The target is Zinc-ribbon 15 domain-containing protein.

Target sequence: MIFIGSIAQGQKDLGFIQTLICKKCGRYSSVSVFMVYTYFSFFFIPLFKWGKKYYAVSNCCQTTFSIPDEIGKAIARGEAVTLREDDLEIVGTSVSYAHCPDCGFLLSSEYTYCPKCGRKL

Starting antibody Fv: VH: EVQLVQSGAEVKKPGASVKVSCKASGYTFTKHDIHWVRQAPGQGLEWIGGIDLEDDFFIYRRKFQGRVTMTADTSTSTVYMELSSLRSEDTAVYYCAREDVGALGYWGQGTLVTVSS VL: DVQVTQSPSSLSASVGDRVTITCRSSQSISGFIGKDYLSWYLHKPGKAPQLLIYEASNRLSGVPDRFSGSGSGTDFTLTISSLQPEDFATYYCMQDLYARFTFGQGTKVEIK

The two are predicted to dock like this:
Amino acid sequence: MIFIGSIAQGQKDLGFIQTLICKKCGRYSSVSVFMVYTYFSFFFIPLFKWGKKYYAVSNCCQTTFSIPDEIGKAIARGEAVTLREDDLEIVGTSVSYAHCPDCGFLLSSEYTYCPKCGRKL
Amino acid sequence: EVQLVQSGAEVKKPGASVKVSCKASGYTFTKHDIHWVRQAPGQGLEWIGGIDLEDDFFIYRRKFQGRVTMTADTSTSTVYMELSSLRSEDTAVYYCAREDVGALGYWGQGTLVTVSS
Amino acid sequence: DVQVTQSPSSLSASVGDRVTITCRSSQSISGFIGKDYLSWYLHKPGKAPQLLIYEASNRLSGVPDRFSGSGSGTDFTLTISSLQPEDFATYYCMQDLYARFTFGQGTKVEIK
Repeated sequence: MIFIGSIAQGQKDLGFIQTLICKKCGRYSSVSVFMVYTYFSFFFIPLFKWGKKYYAVSNCCQTTFSIPDEIGKAIARGEAVTLREDDLEIVGTSVSYAHCPDCGFLLSSEYTYCPKCGRKL
Repeated sequence: EVQLVQSGAEVKKPGASVKVSCKASGYTFTKHDIHWVRQAPGQGLEWIGGIDLEDDFFIYRRKFQGRVTMTADTSTSTVYMELSSLRSEDTAVYYCAREDVGALGYWGQGTLVTVSS
Repeated sequence: DVQVTQSPSSLSASVGDRVTITCRSSQSISGFIGKDYLSWYLHKPGKAPQLLIYEASNRLSGVPDRFSGSGSGTDFTLTISSLQPEDFATYYCMQDLYARFTFGQGTKVEIK
């Protein structure tokens, strides 16, 4: 049976910018917060999305940090939020991939398999 | 089949409010965001705001902040947009649309709202 | 808010003509994932708008292959390779990278 579908990602910029000292490079800079979602397409029709995750991307070195889901949801709702150093975790640590080595799909630390290509992580 | 069916045309006086409904069918209601878009006579499409039905929050275009309220009733699969303090420039056809991964893939038939003194 | 500007505002064309419409955003709408969050719509009076293209270049199923989208970053193009009688309409681009969506002002395609 041949299945004609694909899994991909999209993003939404939440319009949140905060100045801070970058945890990766140490420069005084800013982060912008994005929401990333996974979606399924069938016969080139995008059908539904899931797996919303929230990220901060630094303007100095383009480092991607994951942020807790509840903080990201509060930012999405327009609530007053101040990101703390403990809220930012560099994606792609020594024990986990930032992106799938086989297909480049952006990974969450909780994934056991790549949602796009099925590679065991 | 996906359908968005809107309430009928409205005629309002300046300063009044209008509430337009959009009943969704043919899909799982909470799985897709709903947006409102309007077109005034002789003008282009203008995004008003959207509802994240899964996470139950709303985002409005800044110029409508304070005048627009969007709500949903999951038991009837219906989304509402209320626009208050109406002015003549609010005369427009108002559309609801279902978001399909950022793009607006399915649209209601439109609701004409006329604001006249 | 991100501004999106279309060019031209209107054009006259004949059946069979190749039509090109451009869309420019005031800020890049390329995400860090490497996609461009621009869609194209067709709108006729008395009818609801119709989605043609999403993510800059992906044609929606059921949309004729004479419609194509291209571009990235801030500059995008919709091309109709051979205009048909049903293609006389107003075309809009829209960005959805930023949570507050923005339409272009529209391009009216009229019969010559």

The structures and binding outcomes here are all predictions, with no experimental measurements behind them.

The first variant changes light-chain isoleucine 33 to leucine (numbering is sequential along each chain). In CDR-L1, Ile33 rests against target Gln9, Gly10 and Gln11, and its backbone hydrogen-bonds to Gln11. We'd expect this variant to bind more strongly than the starting design, so it becomes the current lead. Leucine keeps those contacts and also reaches target Val36 and Leu106, probably burying more hydrophobic surface.

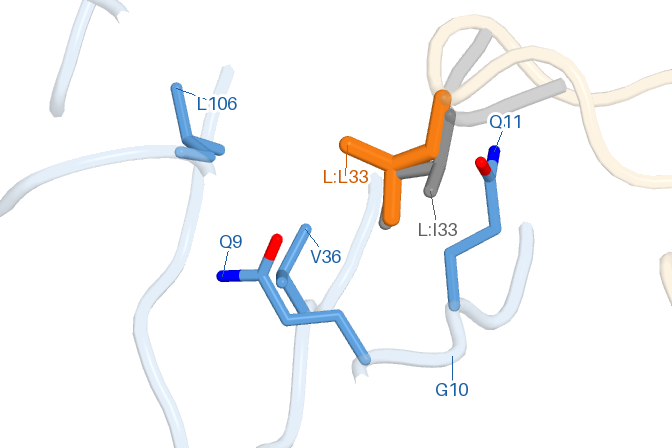
Light-chain isoleucine 33 (old side chain, gray) to leucine (new, orange), with target Gln9, Gly10, Gln11, Val36 and Leu106 in blue. Each close-up shows one of several predicted models, with close polar atoms joined by dashes; some don't hold up in repeat predictions, and the text doesn't count them.

The next variant combines heavy-chain phenylalanine 57 to isoleucine, light-chain glycine 31 to arginine, and light-chain leucine 33 back to isoleucine. Phe57 lies against the target helix at Ala76 and Arg77, Gly31 grazes target Gln11, and Leu33 sits as just described. Computationally, this binder compares favorably with the current lead, and all three mutations carry forward.

Arg31 forms a salt bridge with target Asp13 and leans on Phe34. Ile57 keeps the helix contacts, while nearby heavy-chain Asp55 engages target Lys73 and Arg77. Ile33 gives up leucine's extra reach, and light-chain Phe32 loses target Gln11. The new charge pairs plausibly outweigh the losses, but no single mutation can take the credit.

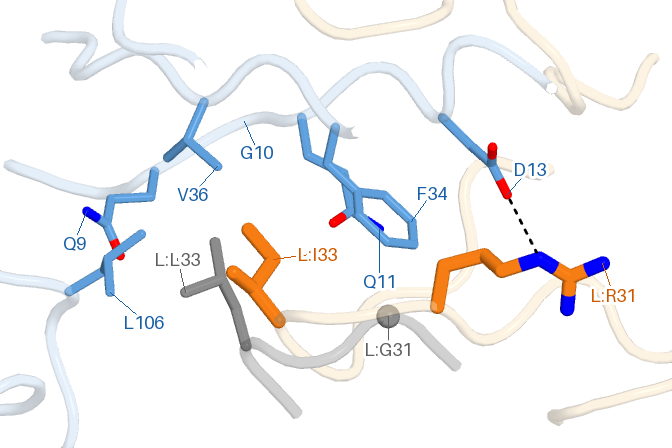
Light-chain leucine 33 to isoleucine and glycine 31 to arginine, with target Gln11, Asp13, Phe34, Val36 and Leu106.

Now take heavy-chain aspartate 55 to glutamate, heavy-chain glutamate 99 to aspartate, and light-chain aspartate 96 to glutamate. Asp55 pairs with target Lys52 and Lys73, and the other two with Lys12. Predicted binding after these mutations is weaker, so the lead stands. Glu55 keeps Lys73 but loses Lys52 and the backbone bond to target Arg77. Glu96 loses its salt bridge, whereas Asp99 retains its own. With charge unchanged, side-chain length appears to matter somewhere in this set.

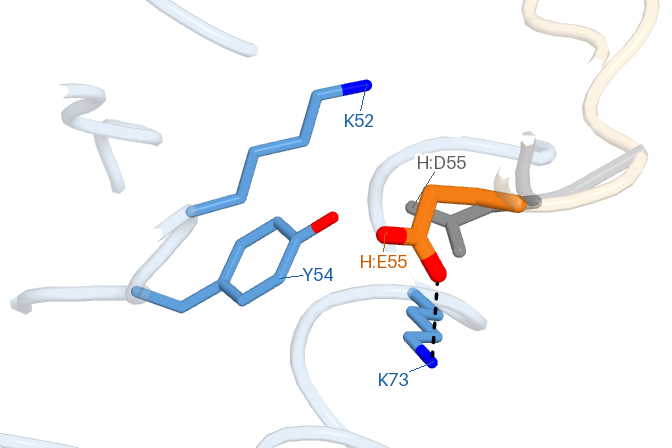
Heavy-chain aspartate 55 to glutamate, with target Lys52, Tyr54 and Lys73.

Heavy-chain aspartate 100 to glutamate lengthens a CDR-H3 residue that only brushes target Pro46. Per the model, binding moves neither up nor down, and the lead keeps aspartate. Glutamate makes the same marginal contact, so the extra methylene seems to have nothing to do.

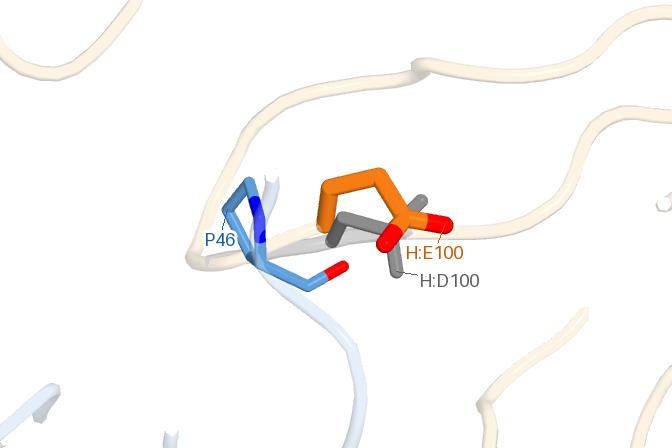
Heavy-chain aspartate 100 to glutamate, with target Pro46.

Light-chain tyrosine 54 to phenylalanine removes the hydroxyl from a framework ring lying against target Pro46. When it is introduced into the current lead, modelled binding is essentially unchanged, and tyrosine stays. Phenylalanine still covers the proline, suggesting that the ring matters more than its hydroxyl.

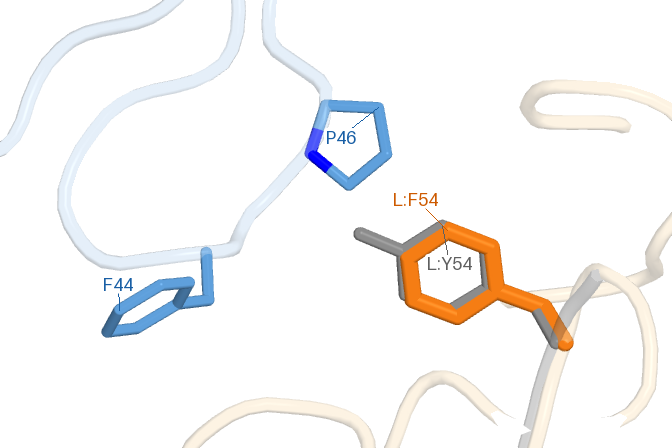
Light-chain tyrosine 54 to phenylalanine, with target Phe44 and Pro46.

Another variant brings together heavy-chain arginine 98 to serine, light-chain isoleucine 33 to leucine, and light-chain tyrosine 37 to arginine. Arg98 hardly reaches target Pro46, Ile33 lines Gln9 through Gln11, and light-chain Tyr37 covers Gly10 and Gln11 while hydrogen-bonding to the latter's backbone. We'd expect binding to be far weaker than the current lead's, and the set is dropped.

Arg37 keeps the hydrogen bond and adds one to the target's own Tyr37, but puts a positive charge beside target Lys12. Light-chain Arg31 also loses target Asp13 and Phe34. Repulsion and those lost contacts are reasonable suspects, though the mutations' effects can't be separated.

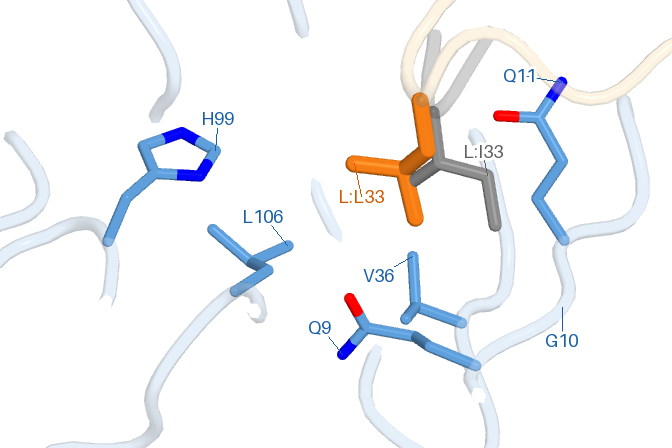
Light-chain isoleucine 33 to leucine, with target Gln9, Gly10, Gln11, Val36 and Leu106.

Light-chain isoleucine 33 to threonine puts a smaller, polar residue where isoleucine meets target Gln9, Gly10 and Gln11. Computationally, this binder compares unfavorably with the current lead and is set aside. Threonine touches both glutamines and hydrogen-bonds to Gln11, but the antibody adopts a different pose. A larger hydrophobic side chain may help seat this loop.

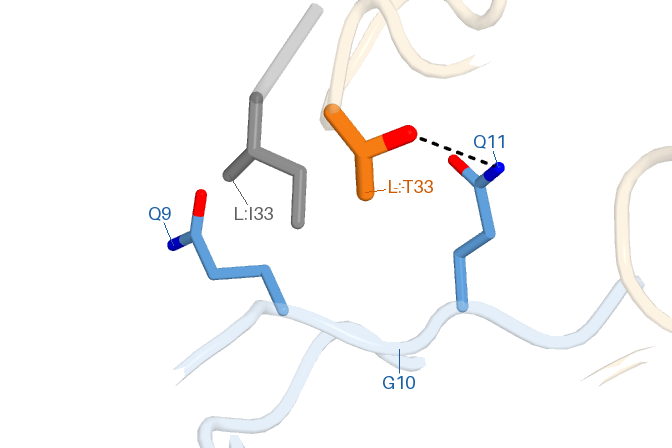
Light-chain isoleucine 33 to threonine, with the old binder overlaid on the new pose beside target Gln9, Gly10 and Gln11.

Next door is light-chain phenylalanine 32 to valine. Phe32 sits in a largely hydrophobic patch formed by target Phe34, Val36, Tyr55, Val57, Thr64 and Leu106. Predicted binding after this mutation is weaker, so phenylalanine stays. Valine reaches only Phe34 and Val36, and light-chain Arg31 loses its salt bridge to target Asp13. The small side chain probably leaves the patch underfilled.

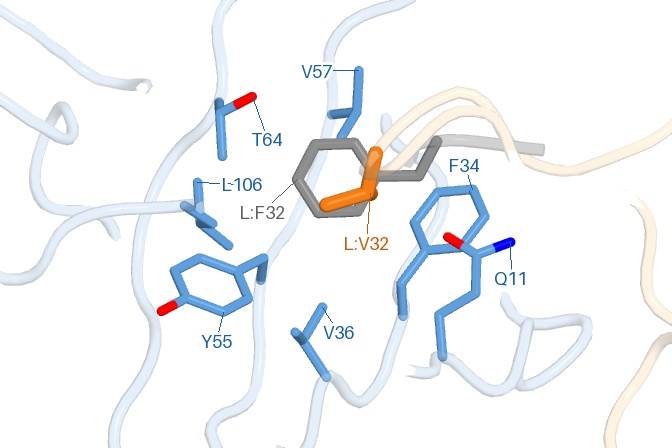
Light-chain phenylalanine 32 to valine, with target Phe34, Val36, Tyr55, Val57, Thr64 and Leu106.

Heavy-chain glutamate 99 to glutamine replaces a CDR-H3 acid, paired with target Lys12, with a similarly sized amide. Per the model, binding moves downward, and the lead is retained. Gln99 has no lasting target contact, and the pose changes. Since aspartate held this salt bridge earlier, the negative charge looks like the important feature.

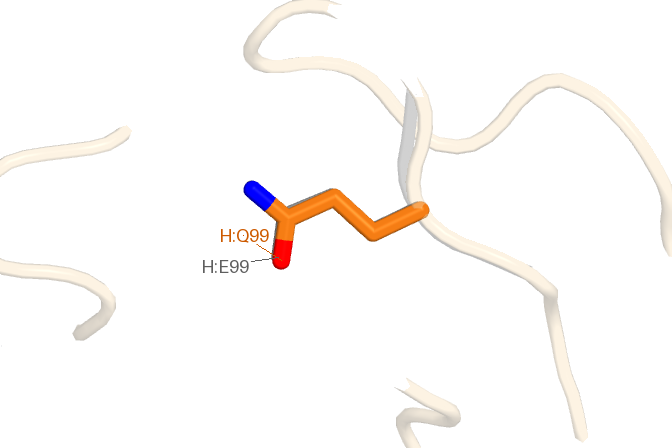
Heavy-chain glutamate 99 to glutamine, with the old binder overlaid on the new pose and no target residue close enough to draw.

Heavy-chain isoleucine 57 to leucine moves the branch point of the CDR-H2 side chain facing target Ala76 and Arg77. When it is introduced into the current lead, computed binding is weakened, so isoleucine remains. Leucine touches the same residues, and its own contacts don't explain the result. Elsewhere, heavy-chain Asp55 loses its backbone bond to Arg77, and light-chain Arg31 and Tyr54 lose some packing, hinting at a subtly altered fit.

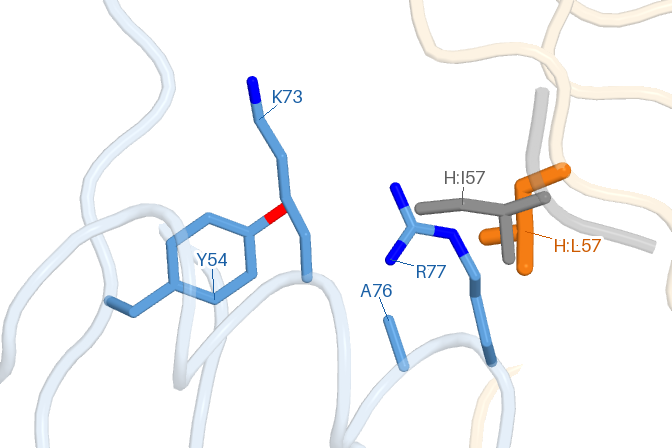
Heavy-chain isoleucine 57 to leucine, with target Tyr54, Lys73, Ala76 and Arg77.

Light-chain isoleucine 29 to leucine alters a CDR-L1 residue with no consistent target contact. We'd expect binding on par with the current lead's, and the mutation isn't kept. Leucine doesn't engage the target either, which likely explains the tie.

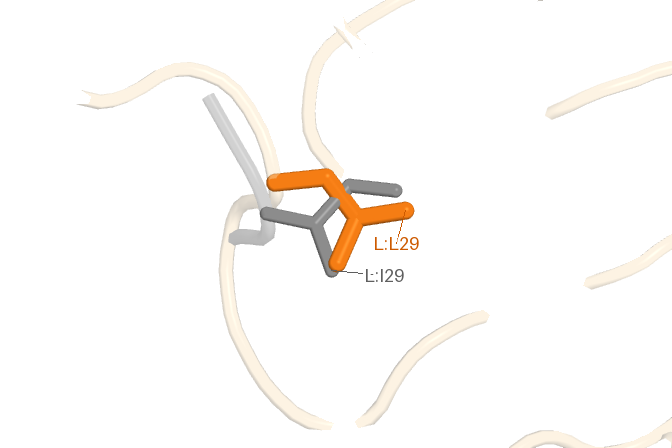
Light-chain isoleucine 29 to leucine, with no target residue close enough to draw.

Light-chain isoleucine 29 to serine makes that same noncontacting residue small and polar. Computationally, this binder compares favorably with the current lead and replaces it. Serine itself only skims target Gln11, but hydrogen bonds appear elsewhere: light-chain Arg31 to target Ser32, light-chain Lys35 to target Tyr39, and the heavy-chain Asp56 backbone to target Arg77. Arg31 loses its packing against target Asp13 but keeps the salt bridge. The benefit is probably indirect, with serine letting the loop settle in a way neither bulky residue does.

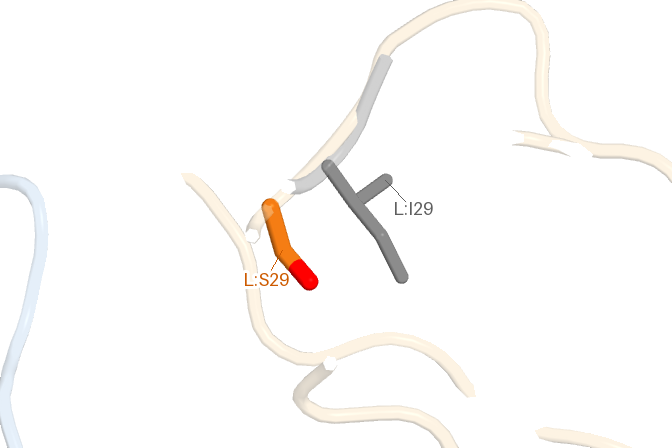
Light-chain isoleucine 29 to serine, with no target residue near enough to show.

On this background comes light-chain isoleucine 33 to leucine again, with Ile33 now touching target Gln9 and Gln11. Predicted binding after the mutation is about the same, so isoleucine stays. Leucine again reaches target Val36 and Leu106, but lets go of Gln9, while light-chain Arg31, light-chain Lys35 and heavy-chain Asp56 lose hydrogen bonds. Gains and losses may cancel here, so a mutation that helped the starting design needn't help once its neighbors change.

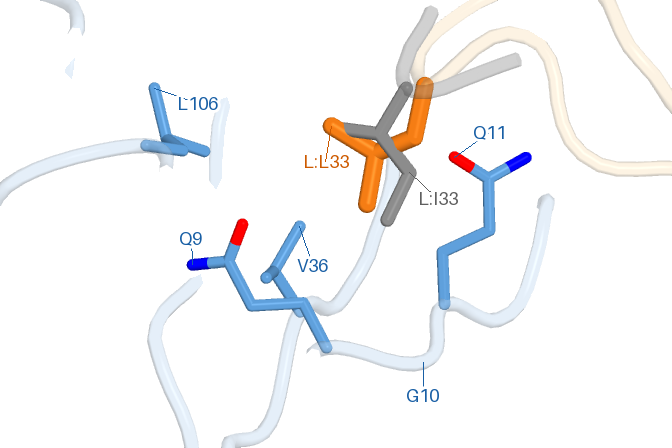
Light-chain isoleucine 33 to leucine, with target Gln9, Gly10, Gln11, Val36 and Leu106.

Now consider three light-chain mutations together: leucine 60 to alanine, aspartate 96 to asparagine, and alanine 99 to asparagine. Leu60 grazes target Phe44, Asp96 pairs with Lys12, and Ala99 bonds backbone to backbone with Asp13. Per the model, binding moves sharply downward, and none is kept. Ala60 and Asn96 make no steady contact, Asn99 loses the backbone bond, and the pose shifts, with heavy-chain Asp33 picking up target Lys12. Loss of CDR-L3's anchoring is a likely cause, though the blame can't be assigned to one mutation.

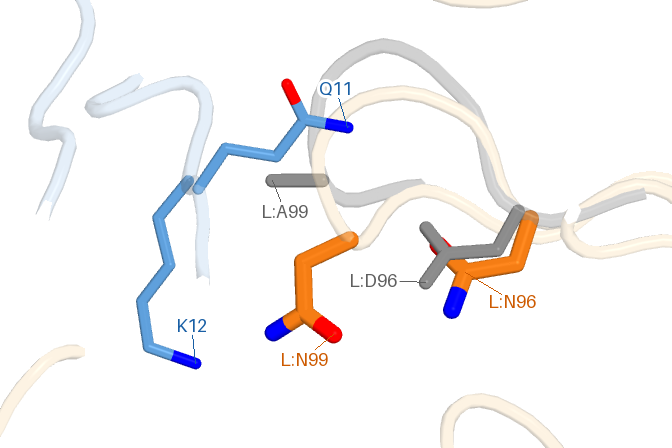
Light-chain alanine 99 to asparagine and aspartate 96 to asparagine, with the old binder overlaid on the new pose beside target Gln11 and Lys12.

Light-chain tyrosine 98 to phenylalanine alters a CDR-L3 residue that lies over target Asp13 and Gly15 and shares a backbone hydrogen bond with Asp13. When it is introduced into the current lead, predicted binding is essentially unchanged, and tyrosine stays. All those contacts persist, so the hydroxyl appears dispensable.

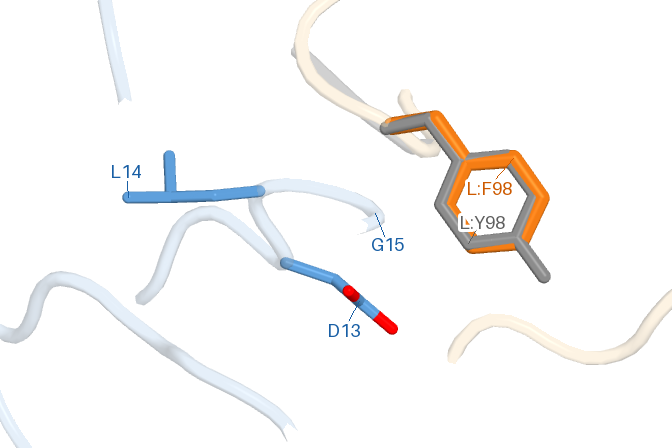
Light-chain tyrosine 98 to phenylalanine, with target Asp13, Leu14 and Gly15.

The best design overall carries heavy-chain phenylalanine 57 to isoleucine, light-chain glycine 31 to arginine, and light-chain isoleucine 29 to serine. It is predicted to bind far better than the starting design, with a confidently modelled interface.

Final sequence: VH: EVQLVQSGAEVKKPGASVKVSCKASGYTFTKHDIHWVRQAPGQGLEWIGGIDLEDDIFIYRRKFQGRVTMTADTSTSTVYMELSSLRSEDTAVYYCAREDVGALGYWGQGTLVTVSS VL: DVQVTQSPSSLSASVGDRVTITCRSSQSSSRFIGKDYLSWYLHKPGKAPQLLIYEASNRLSGVPDRFSGSGSGTDFTLTISSLQPEDFATYYCMQDLYARFTFGQGTKVEIK

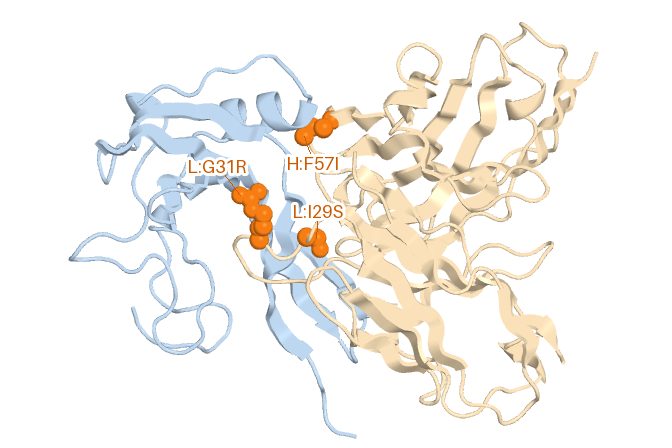
The whole final complex, with the target pale blue, the binder pale orange, and side chains that differ from the start as orange spheres.

For this target, the predictions favor light-chain loops fitted along the strand from Gln9 to Asp13. In CDR-L1, that means a large aromatic at 32 for the hydrophobic patch, isoleucine or leucine at 33, and a small polar serine at 29. Arginine at 31 complements target Asp13, although its contribution is never isolated. CDR-L3 adds backbone hydrogen bonds to that same aspartate.

They also favor acids facing the target's lysines: heavy-chain Glu99 and light-chain Asp96 at Lys12, heavy-chain Asp52, Glu54 and Asp55 at Lys52, and Asp55 at Lys73 as well. Against the helix, heavy-chain 57 does better as isoleucine than as leucine. Conservative swaps at heavy-chain 100 and light-chain 54 and 98 look neutral.

On the same computed evidence, avoid shrinking light-chain 32, putting a small polar residue at light-chain 33, or neutralizing heavy-chain 99. The combined variants also suggest caution about resizing salt-bridging acids, disturbing CDR-L3, or placing a positive charge beside target Lys12.